Student: The target is an archaeal S-adenosyl-l-methionine hydroxide adenosyltransferase: MITLTTDFGLQDPYVSEMKAVIFKICSNAKIVDITHNVSKFDIRMGAFILAAASTYFPENTIHVAVIDPGVGTKRRALLIETSKNYFIGPDNGLLVLAAEKQGINQIYELKNSNLMEIQVSNTFHGRDIFAPAAAHLQNGVNPNLFGSKIKELRKPDFTQVFKSSKSLIGEVLYIDSFGNIITNICIDDFIQNPFGRNLTIKTANSKYTLKFCKSYSEAKKGDLLILFGSHSFLEISANQNNAADLTMIKIGDKIAILNP

The starting nanobody, numbered sequentially along its chain, is: QVQLQESGGGLVQPGGSLRLSCAASGDIDSFLRLGWYRQSPGKQRELVATIHDGEGTYHVYSVKGRFTISRENAKNAWYLQMNSLKPEDTGVYYCHALDDDIRESWGQGTQVTVSS

Structure prediction before any mutation:
Amino acid sequence: MITLTTDFGLQDPYVSEMKAVIFKICSNAKIVDITHNVSKFDIRMGAFILAAASTYFPENTIHVAVIDPGVGTKRRALLIETSKNYFIGPDNGLLVLAAEKQGINQIYELKNSNLMEIQVSNTFHGRDIFAPAAAHLQNGVNPNLFGSKIKELRKPDFTQVFKSSKSLIGEVLYIDSFGNIITNICIDDFIQNPFGRNLTIKTANSKYTLKFCKSYSEAKKGDLLILFGSHSFLEISANQNNAADLTMIKIGDKIAILNP
Amino acid sequence: QVQLQESGGGLVQPGGSLRLSCAASGDIDSFLRLGWYRQSPGKQRELVATIHDGEGTYHVYSVKGRFTISRENAKNAWYLQMNSLKPEDTGVYYCHALDDDIRESWGQGTQVTVSS
């Protein structure tokens, strides 16, 4: 199974061109669209959506993600093998959250031109590099044939949580349509089990003492709370209200959890 | 509001070394995160290195083993020791601080040029 996550939308032909290349190489491919409505060039949004959605797919699924403002530059093209799934896309942070959640086993740079389209443009590696790689991998090509092994990924700020004994420092990845504030902080970033505790959360303008709950209903109507959402990231929410409106927290804001 | 001042930039040959300094106008003991960012010509500003709570450091892969961030709380300062400099390290370097109220402060930037 091959999934697609892009910022191309569906009005332009780019998604259909990627699918056509996949079917040309692997005629029985199963293709599932995660989304094509990532905001243009929004690597953070794409990384969150990929990390949230990819956990639900069966083992050996091949995730192709293309939000690629650096296309045609020196940025690397990646195949990441994890303990569960494969991730294919640019080395710009897009794959990092999803791949790290699944346990990275090996990273390959896509260098083998025999596993690419015959003519590789400088503007559409999604069609010419990533789609062909996914189709060949689906056909059973050994990952080590795609190119050389590499040791580390490019990791922008939003992919990292800075931890000490005194604080966790993360940032806002996404604000959903309900106003829930989704951060890059995961359960594994905590030293102690956070459930049931009141945690101090600082932002640039405010300080909150909020209960770490299992569900929205553990807070009174209108009250702020924290929980792990279905996406497994720490979320600042309000029971039957809009947490983003109540707090004025924005995407990209730094969030500190004190004494985690 | 804390003000930040960078120093130590300049022109250096490939393989050379520079030490950047950031001086803060106030006490940095309680700051949650201190950092260095850089902006290469025609690119977005990117993280280079951070140090937080006096214990943990992080360096991006491209500089790991070549650059070292450090802090000196008594002088309200932190540093970036840059060794084995490469032409791709050329850019404007900014110091950054996140205080215990989650306020971000930025320096004005110092130019680093690595050329033969």
């Amino acid at each position: 199974m091959i999934t697609l996550t892009t910022d191309f939308g569906l009005q332009d032909p780019y998604v259909s061109e990627m699918k056509a290349v996949i079917f040309k190489i692997c005629s029985n491919a199963k293709i599932v669209d995660i989304t094509h409505n990532v905001s243009k060039f929004d690597i953070r949004m794409g990384a969150f959506i990929l990390a949230a959605a990819s956990t639900y797919f069966p083992e050996n699924t091949i995730h192709v993600a293309v939000i690629d403002p650096g296309v045609g530059t020196k940025r690397r093209a990646l195949l990441i093998e994890t303990s569960k799934n494969y991730f294919i896309g640019p080395d710009n942070g897009l794959l990092v959250l999803a791949a790290e959640k699944q346990g990275i086993n090996q990273i390959y740079e896509l260098k083998n031109s025999n596993l690419m389209e015959i003519q590789v443009s400088n503007t559409f590696h999604g069609r010419d590099i990533f789609a062909p790689a996914a189709a060949h991998l689906q056909n059973g090509v050994n990952p080590n044939l795609f190119g050389s092994k590499i040791k580390e990924l490019r990791k922008p700020d939003f992919t990292q949580v800075f931890k000490s004994s005194k604080s966790l420092i993360g940032e806002v990845l996404y604000i959903d349509s309900f106003g829930n504030i989704i951060t890059n902080i995961c359960i594994d970033d905590f030293i102690q089990n956070p459930f049931g505790r009141n945690l101090t959360i600082k932002t640039a303008n405010s300080k909150y003492t909020l209960k770490f709950c299992k569900s929205y209903s553990e807070a009174k109507k209108g009250d702020l709370l924290i929980l792990f959402g279905s996406h497994s990231f720490l979320e600042i929410s309000a029971n039957q209200n809009n947490a983003a409106d109540l707090t004025m927290i924005k995407i990209g804001d730094k969030i500190a959890i004190l004494n985690p | 509001q804390v003000q930040l001042q960078e120093s130590g930039g300049g022109l250096v040959q490939p393989g050379g070394s520079l030490r950047l300094s950031c001086a803060a106008s106030g006490d940095i003991d309680s700051f949650l995160r201190l950092g260095w960012y850089r902006q290469s010509p025609g690119k977005q500003r990117e993280l280079v290195a951070t140090i937080h709570d006096g214990e943990g450091t992080y360096h991006v892969y491209s500089v790991k083993g070549r650059f070292t961030i450090s802090r000196e709380n008594a002088k309200n300062a932190w540093y970036l020791q840059m060794n084995s400099l490469k032409p791709e390290d050329t850019g404007v370097y900014y110091c950054h601080a996140l205080d215990d109220d989650i306020r971000e402060s930025w320096g004005q930037g110092t130019q680093v040029t690595v050329s033969s």

All structures and binding outcomes here are computed rather than measured.

The first candidate is L98V. The binder's L98, in CDR3, rests against target I169 and K254. True or false: this replacement is predicted to cost binding.

Tutor: True, the predicted loss is large. No reliable bound pose emerges. Valine is shorter and branches nearer the backbone, so it may fail to reach those partners.

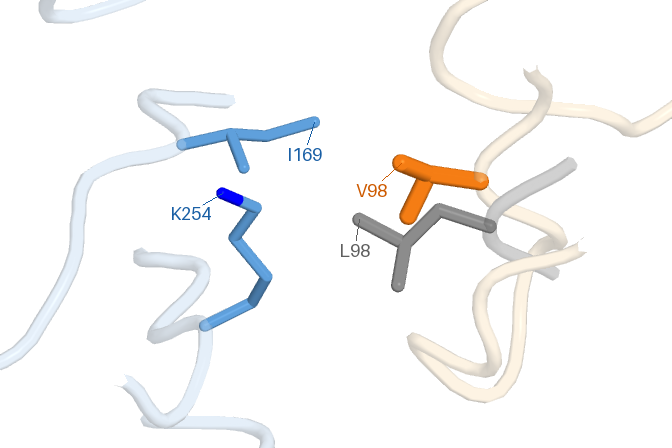
L98V beside target I169 and K254, with the old side chain gray, the new one orange and target residues blue. Throughout, dashed lines are the polar contacts of just the one model drawn; the discussion ignores those that don't recur across predictions.

Student: The binder's L32, in CDR1, also touches target I169. Would L32W likely compromise the hold?

Tutor: Yes, severely, by prediction. The complex cannot be placed with confidence, perhaps because tryptophan's double ring is too bulky here.

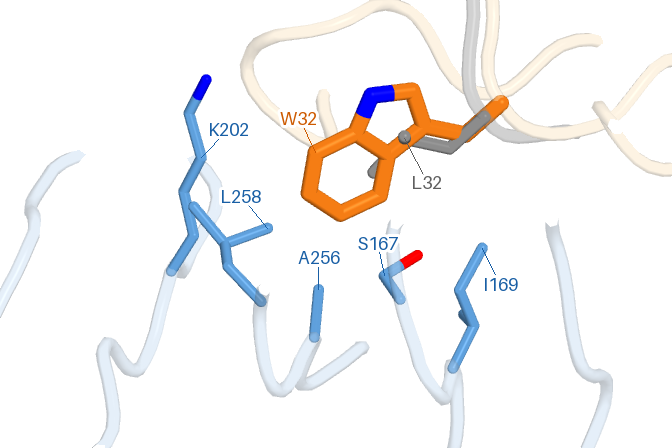
L32W near target I169, K202 and A256.

Student: What is the expected impact of L98G, at the leucine touching target I169 and K254?

Tutor: Predicted binding strength falls sharply, with no dependable pose. Glycine has no side chain to cover those residues, and may also loosen the loop.

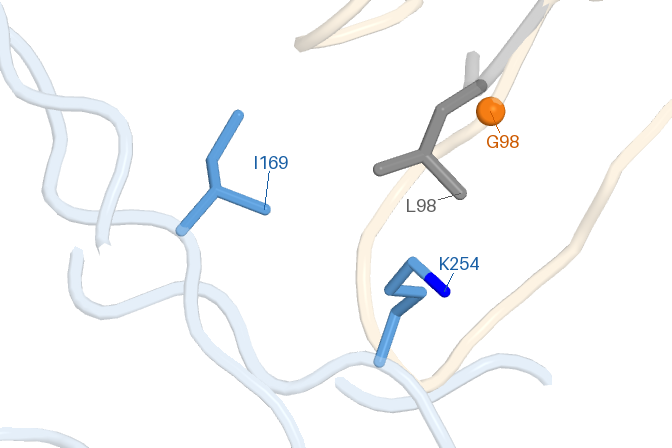
L98G laid onto the parent's pose, with target I169 and K254.

Student: The binder's Y58, in CDR2, lies against target Q160. Will the target be bound less tightly after Y58T?

Tutor: No, about equally tightly in the model, and the parent stays. Threonine makes no lasting contact, and binder D53 stops packing against target S164. The ring seems dispensable.

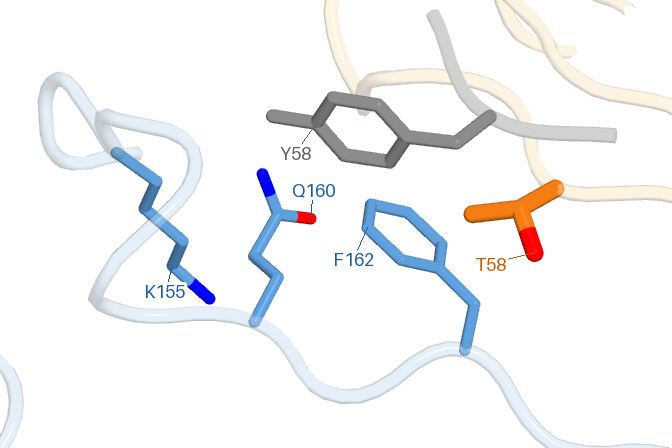
Y58T near target K155, Q160 and F162.

Student: Next come D53N and R103W together. D53, in CDR2, touches and hydrogen-bonds to target S164, while R103, in CDR3, has no steady partner. True or false: predicted binding suffers.

Tutor: True, heavily, and no credible pose remains. Losing aspartate's charge could weaken the hydrogen bond, or tryptophan could disturb CDR3. This candidate cannot separate the two.

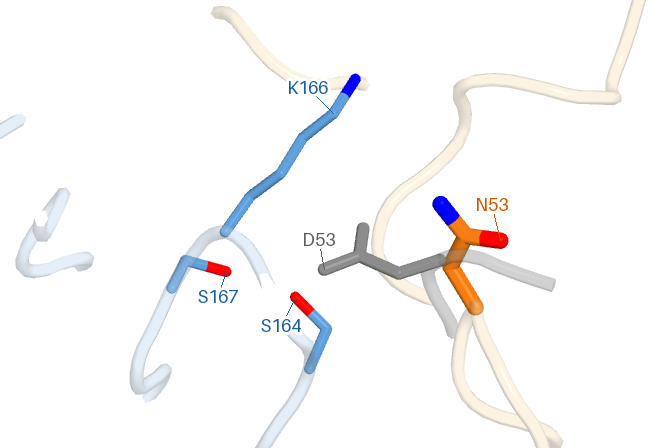
D53N near target S164, K166 and S167.

Student: The binder's I102, in CDR3, nestles among target K202, T203, A204, K254 and A256. Would I102S likely compromise the hold?

Tutor: Yes, the predicted hold is far weaker and the pose uncertain. Lysine stems and alanines offer a nonpolar surface, which small, polar serine probably covers poorly.

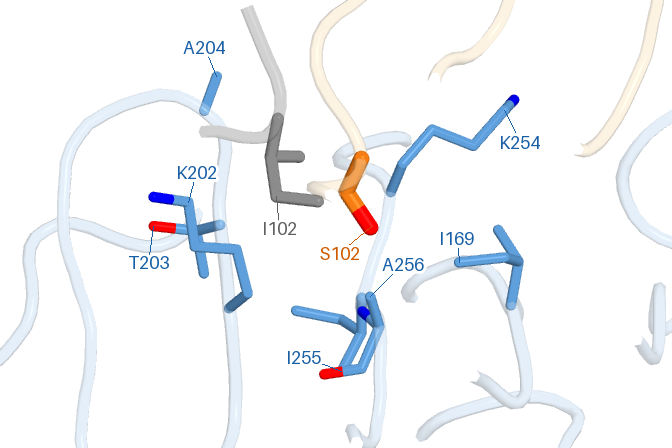
I102S among target K202, T203, A204, K254 and A256.

Student: Back at the leucine against target I169 and K254, how should L98Y affect binding strength?

Tutor: It drops steeply in the prediction, without a trustworthy pose. Both smaller and larger residues fare badly, suggesting a space closely matched to leucine.

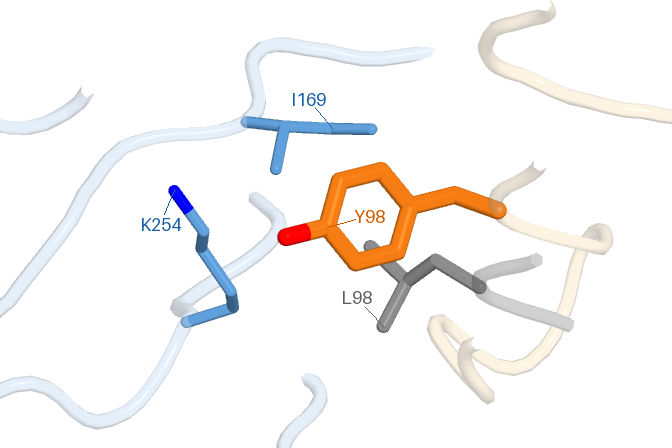
L98Y beside target I169 and K254.

Student: The binder's D100, in CDR3, hydrogen-bonds through its backbone to target K202. Will the target be bound less tightly after D100Q?

Tutor: Yes, less tightly by prediction, though the drop is milder than the earlier ones. The pose is unreliable. A backbone bond alone doesn't explain this, but aspartate may shape the loop or complement nearby lysines.

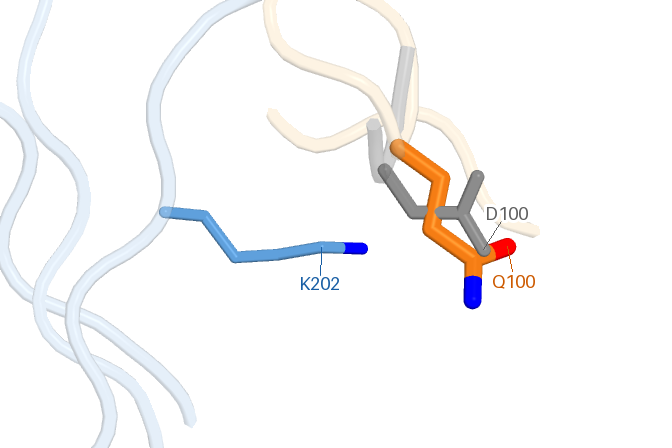
D100Q beside target K202.

Student: True or false: Y58L, replacing the ring against target Q160, is expected to cost binding.

Tutor: False; predicted binding is retained, and the parent stays. Leucine only grazes target Q160 and F162, and binder D53 again loses its packing on S164. Position 58 appears tolerant.

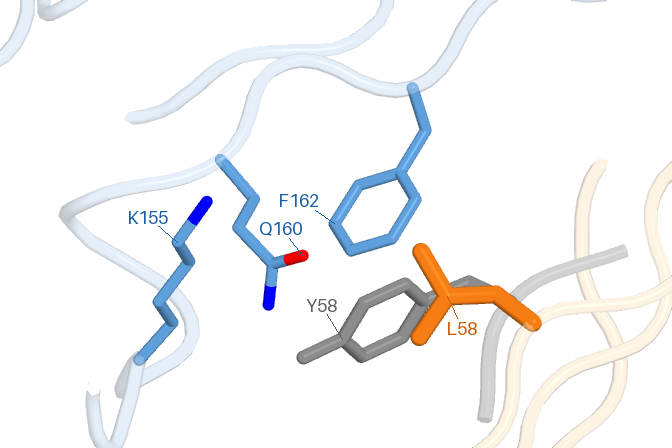
Y58L near target K155, Q160 and F162.

Student: The binder's H52, in CDR2, touches target F162, K163 and S164 and hydrogen-bonds to the K163 backbone. Would H52Y likely compromise the hold?

Tutor: Unlikely; the predicted hold tightens, and this becomes the parent. Tyrosine keeps the packing on F162 and K163 without the hydrogen bond, while binder R33 gains contact with target I169. The larger ring may suit this surface well enough to outweigh the lost bond.

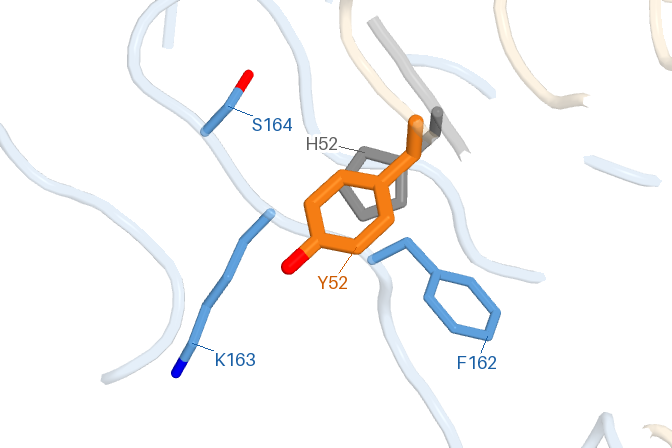
H52Y beside target F162, K163 and S164.

Student: In this parent, D53 hydrogen-bonds to target S164 and touches S164 and K166. What is the expected impact of D53H?

Tutor: Predicted binding strength decreases greatly. Histidine touches both residues but lacks the hydrogen bond, and binder E104 loses contact with target K254. A compact, negative acceptor probably suits this serine and lysine stretch better.

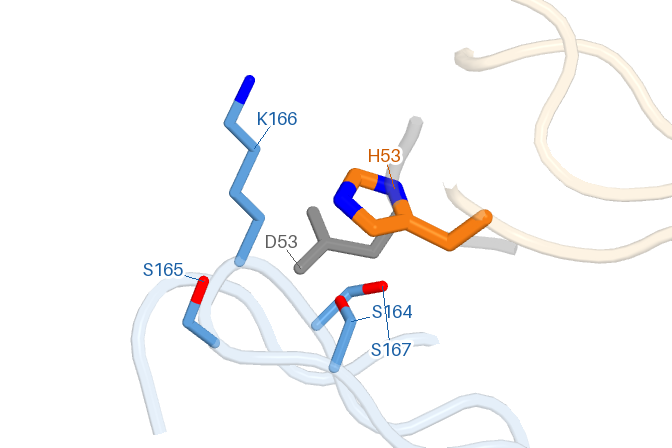
D53H near target S164, S165, K166 and S167.

Student: Now D53I comes with L98I. D53 meets target S164 and K166, and L98 currently rests on I169. Will the target be bound less tightly?

Tutor: Yes, far less tightly in the model, with no convincing pose. Isoleucine cannot hydrogen-bond through its side chain at 53, and it shifts the branch point at 98. Either could be responsible.

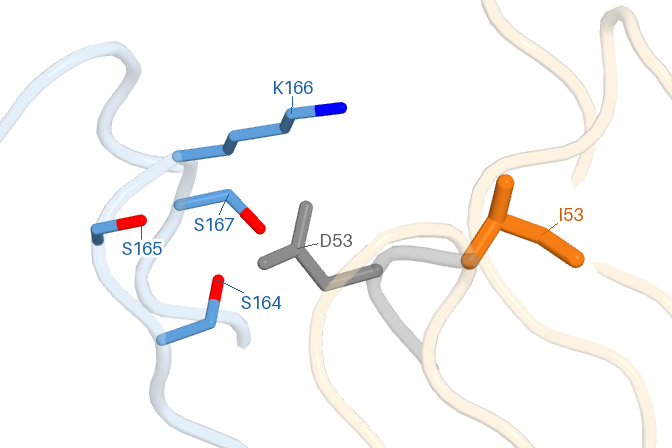
D53I laid onto the parent's pose, near target S164, S165, K166 and S167.

Student: The binder's S30, in CDR1, has no steady target contact. True or false: S30D is predicted to cost binding.

Tutor: False; computed binding is about the same, so the parent stays. Aspartate finds no partner either, which probably explains why its charge matters little.

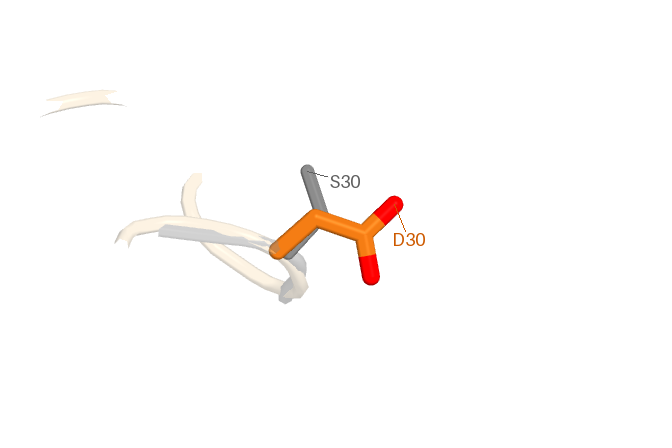
S30D, with no target residue close enough to draw.

Student: Would D53I alone, at the aspartate meeting target S164 and K166, likely compromise the hold?

Tutor: Yes, the predicted hold weakens drastically and no firm pose is found. A nonpolar group probably suits this polar loop poorly. D53I could therefore account for the paired loss, leaving L98I's own effect unknown.

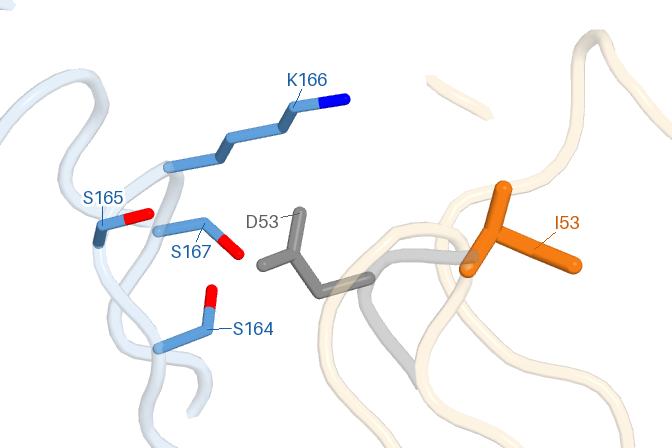
D53I alone laid onto the parent's pose, near target S164, S165, K166 and S167.

Student: The parent's I102 touches target K202, T203, K254 and A256. How should I102V affect binding strength?

Tutor: Predicted strength increases, making this the parent. Valine keeps K202, T203 and K254 but leaves A256. Unlike serine, it stays branched and nonpolar, and one less carbon may ease the fit, though the contacts alone don't explain the gain.

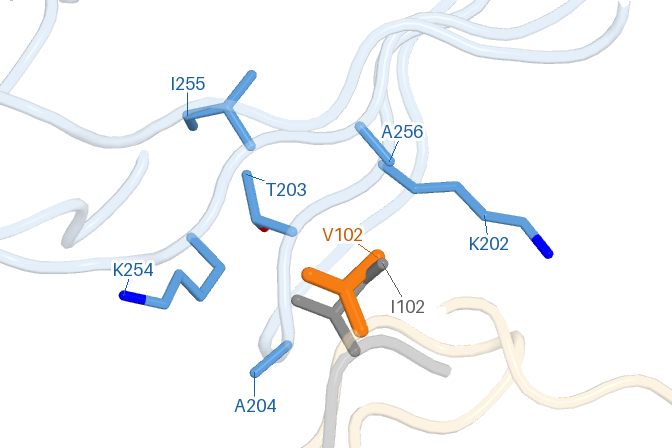
I102V among target K202, T203, K254 and A256.

Student: The binder's L32 now just brushes target I169 and A256, and Y52 lies against F162. Will the target be bound less tightly after L32F with Y52W?

Tutor: Yes, much less tightly by prediction, and the pose is unresolved. Crowding at 32 would fit the L32W result, but tryptophan at 52 could also contribute.

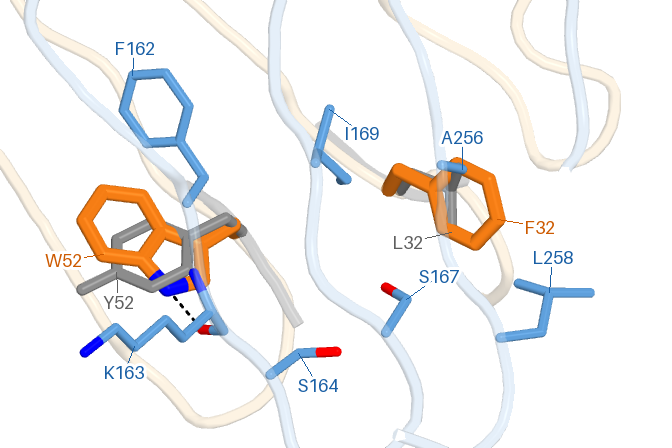
L32F and Y52W near target F162, K163, I169 and A256.

Student: Neither S30 in CDR1 nor G54 in CDR2 steadily touches the target. True or false: S30N with G54E is predicted to cost binding.

Tutor: False; predicted binding improves, and both replacements are kept. Neither new residue makes a steady contact, but binder D53 trades its hydrogen bond to target S164 for bonds to the backbone and side chain of S165. The loop may settle differently, though neither replacement can be credited alone.

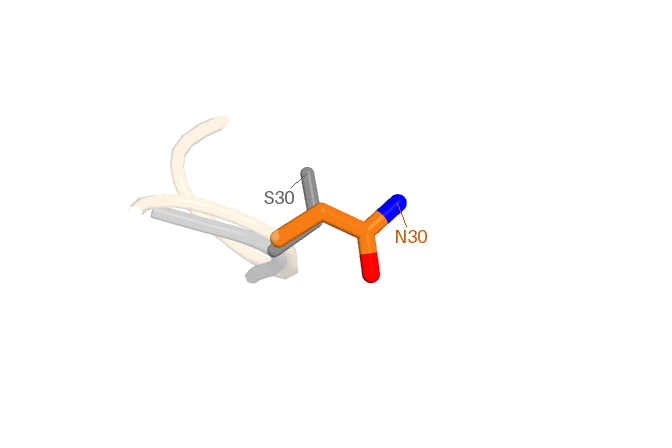
S30N, with no target residue close enough to draw.

Student: Which design is best overall?

Tutor: That last candidate, carrying S30N, H52Y, G54E and I102V. It has a confidently modelled interface and far better predicted binding than the start: QVQLQESGGGLVQPGGSLRLSCAASGDIDNFLRLGWYRQSPGKQRELVATIYDEEGTYHVYSVKGRFTISRENAKNAWYLQMNSLKPEDTGVYYCHALDDDVRESWGQGTQVTVSS

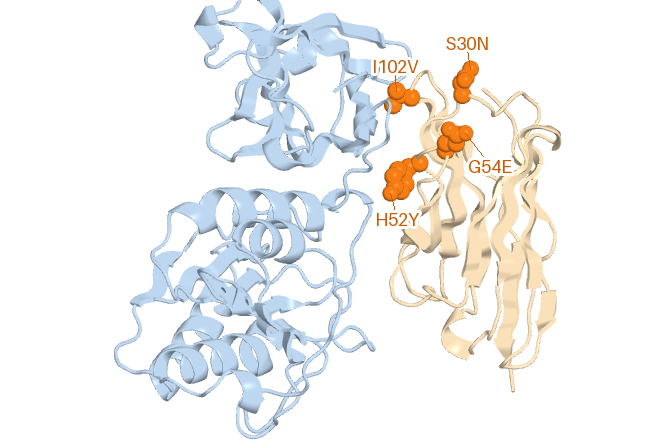
The final complex, with the target pale blue, the binder pale orange and the changed side chains as orange spheres.

Student: What does this target want from a binder?

Tutor: The predictions favor closely fitted nonpolar side chains in CDR3: leucine at 98 against target K254, and valine at 102 against K202, T203 and K254. Beside them, binder D100 bonds through its backbone to K202, and D101 forms a salt bridge with it. In CDR2, they favor tyrosine at 52 against target F162 and K163, and aspartate at 53 bonding to the serine loop.

Binder R33 covers target F162 and I169, while framework Y37 hydrogen-bonds to D157 and E46 pairs with R154, though no candidate tests these. Positions 30 and 58 look tolerant. The predictions argue against bulky rings at 32, resizing L98, a small polar residue at 102, and giving up the aspartates at 53 and 100.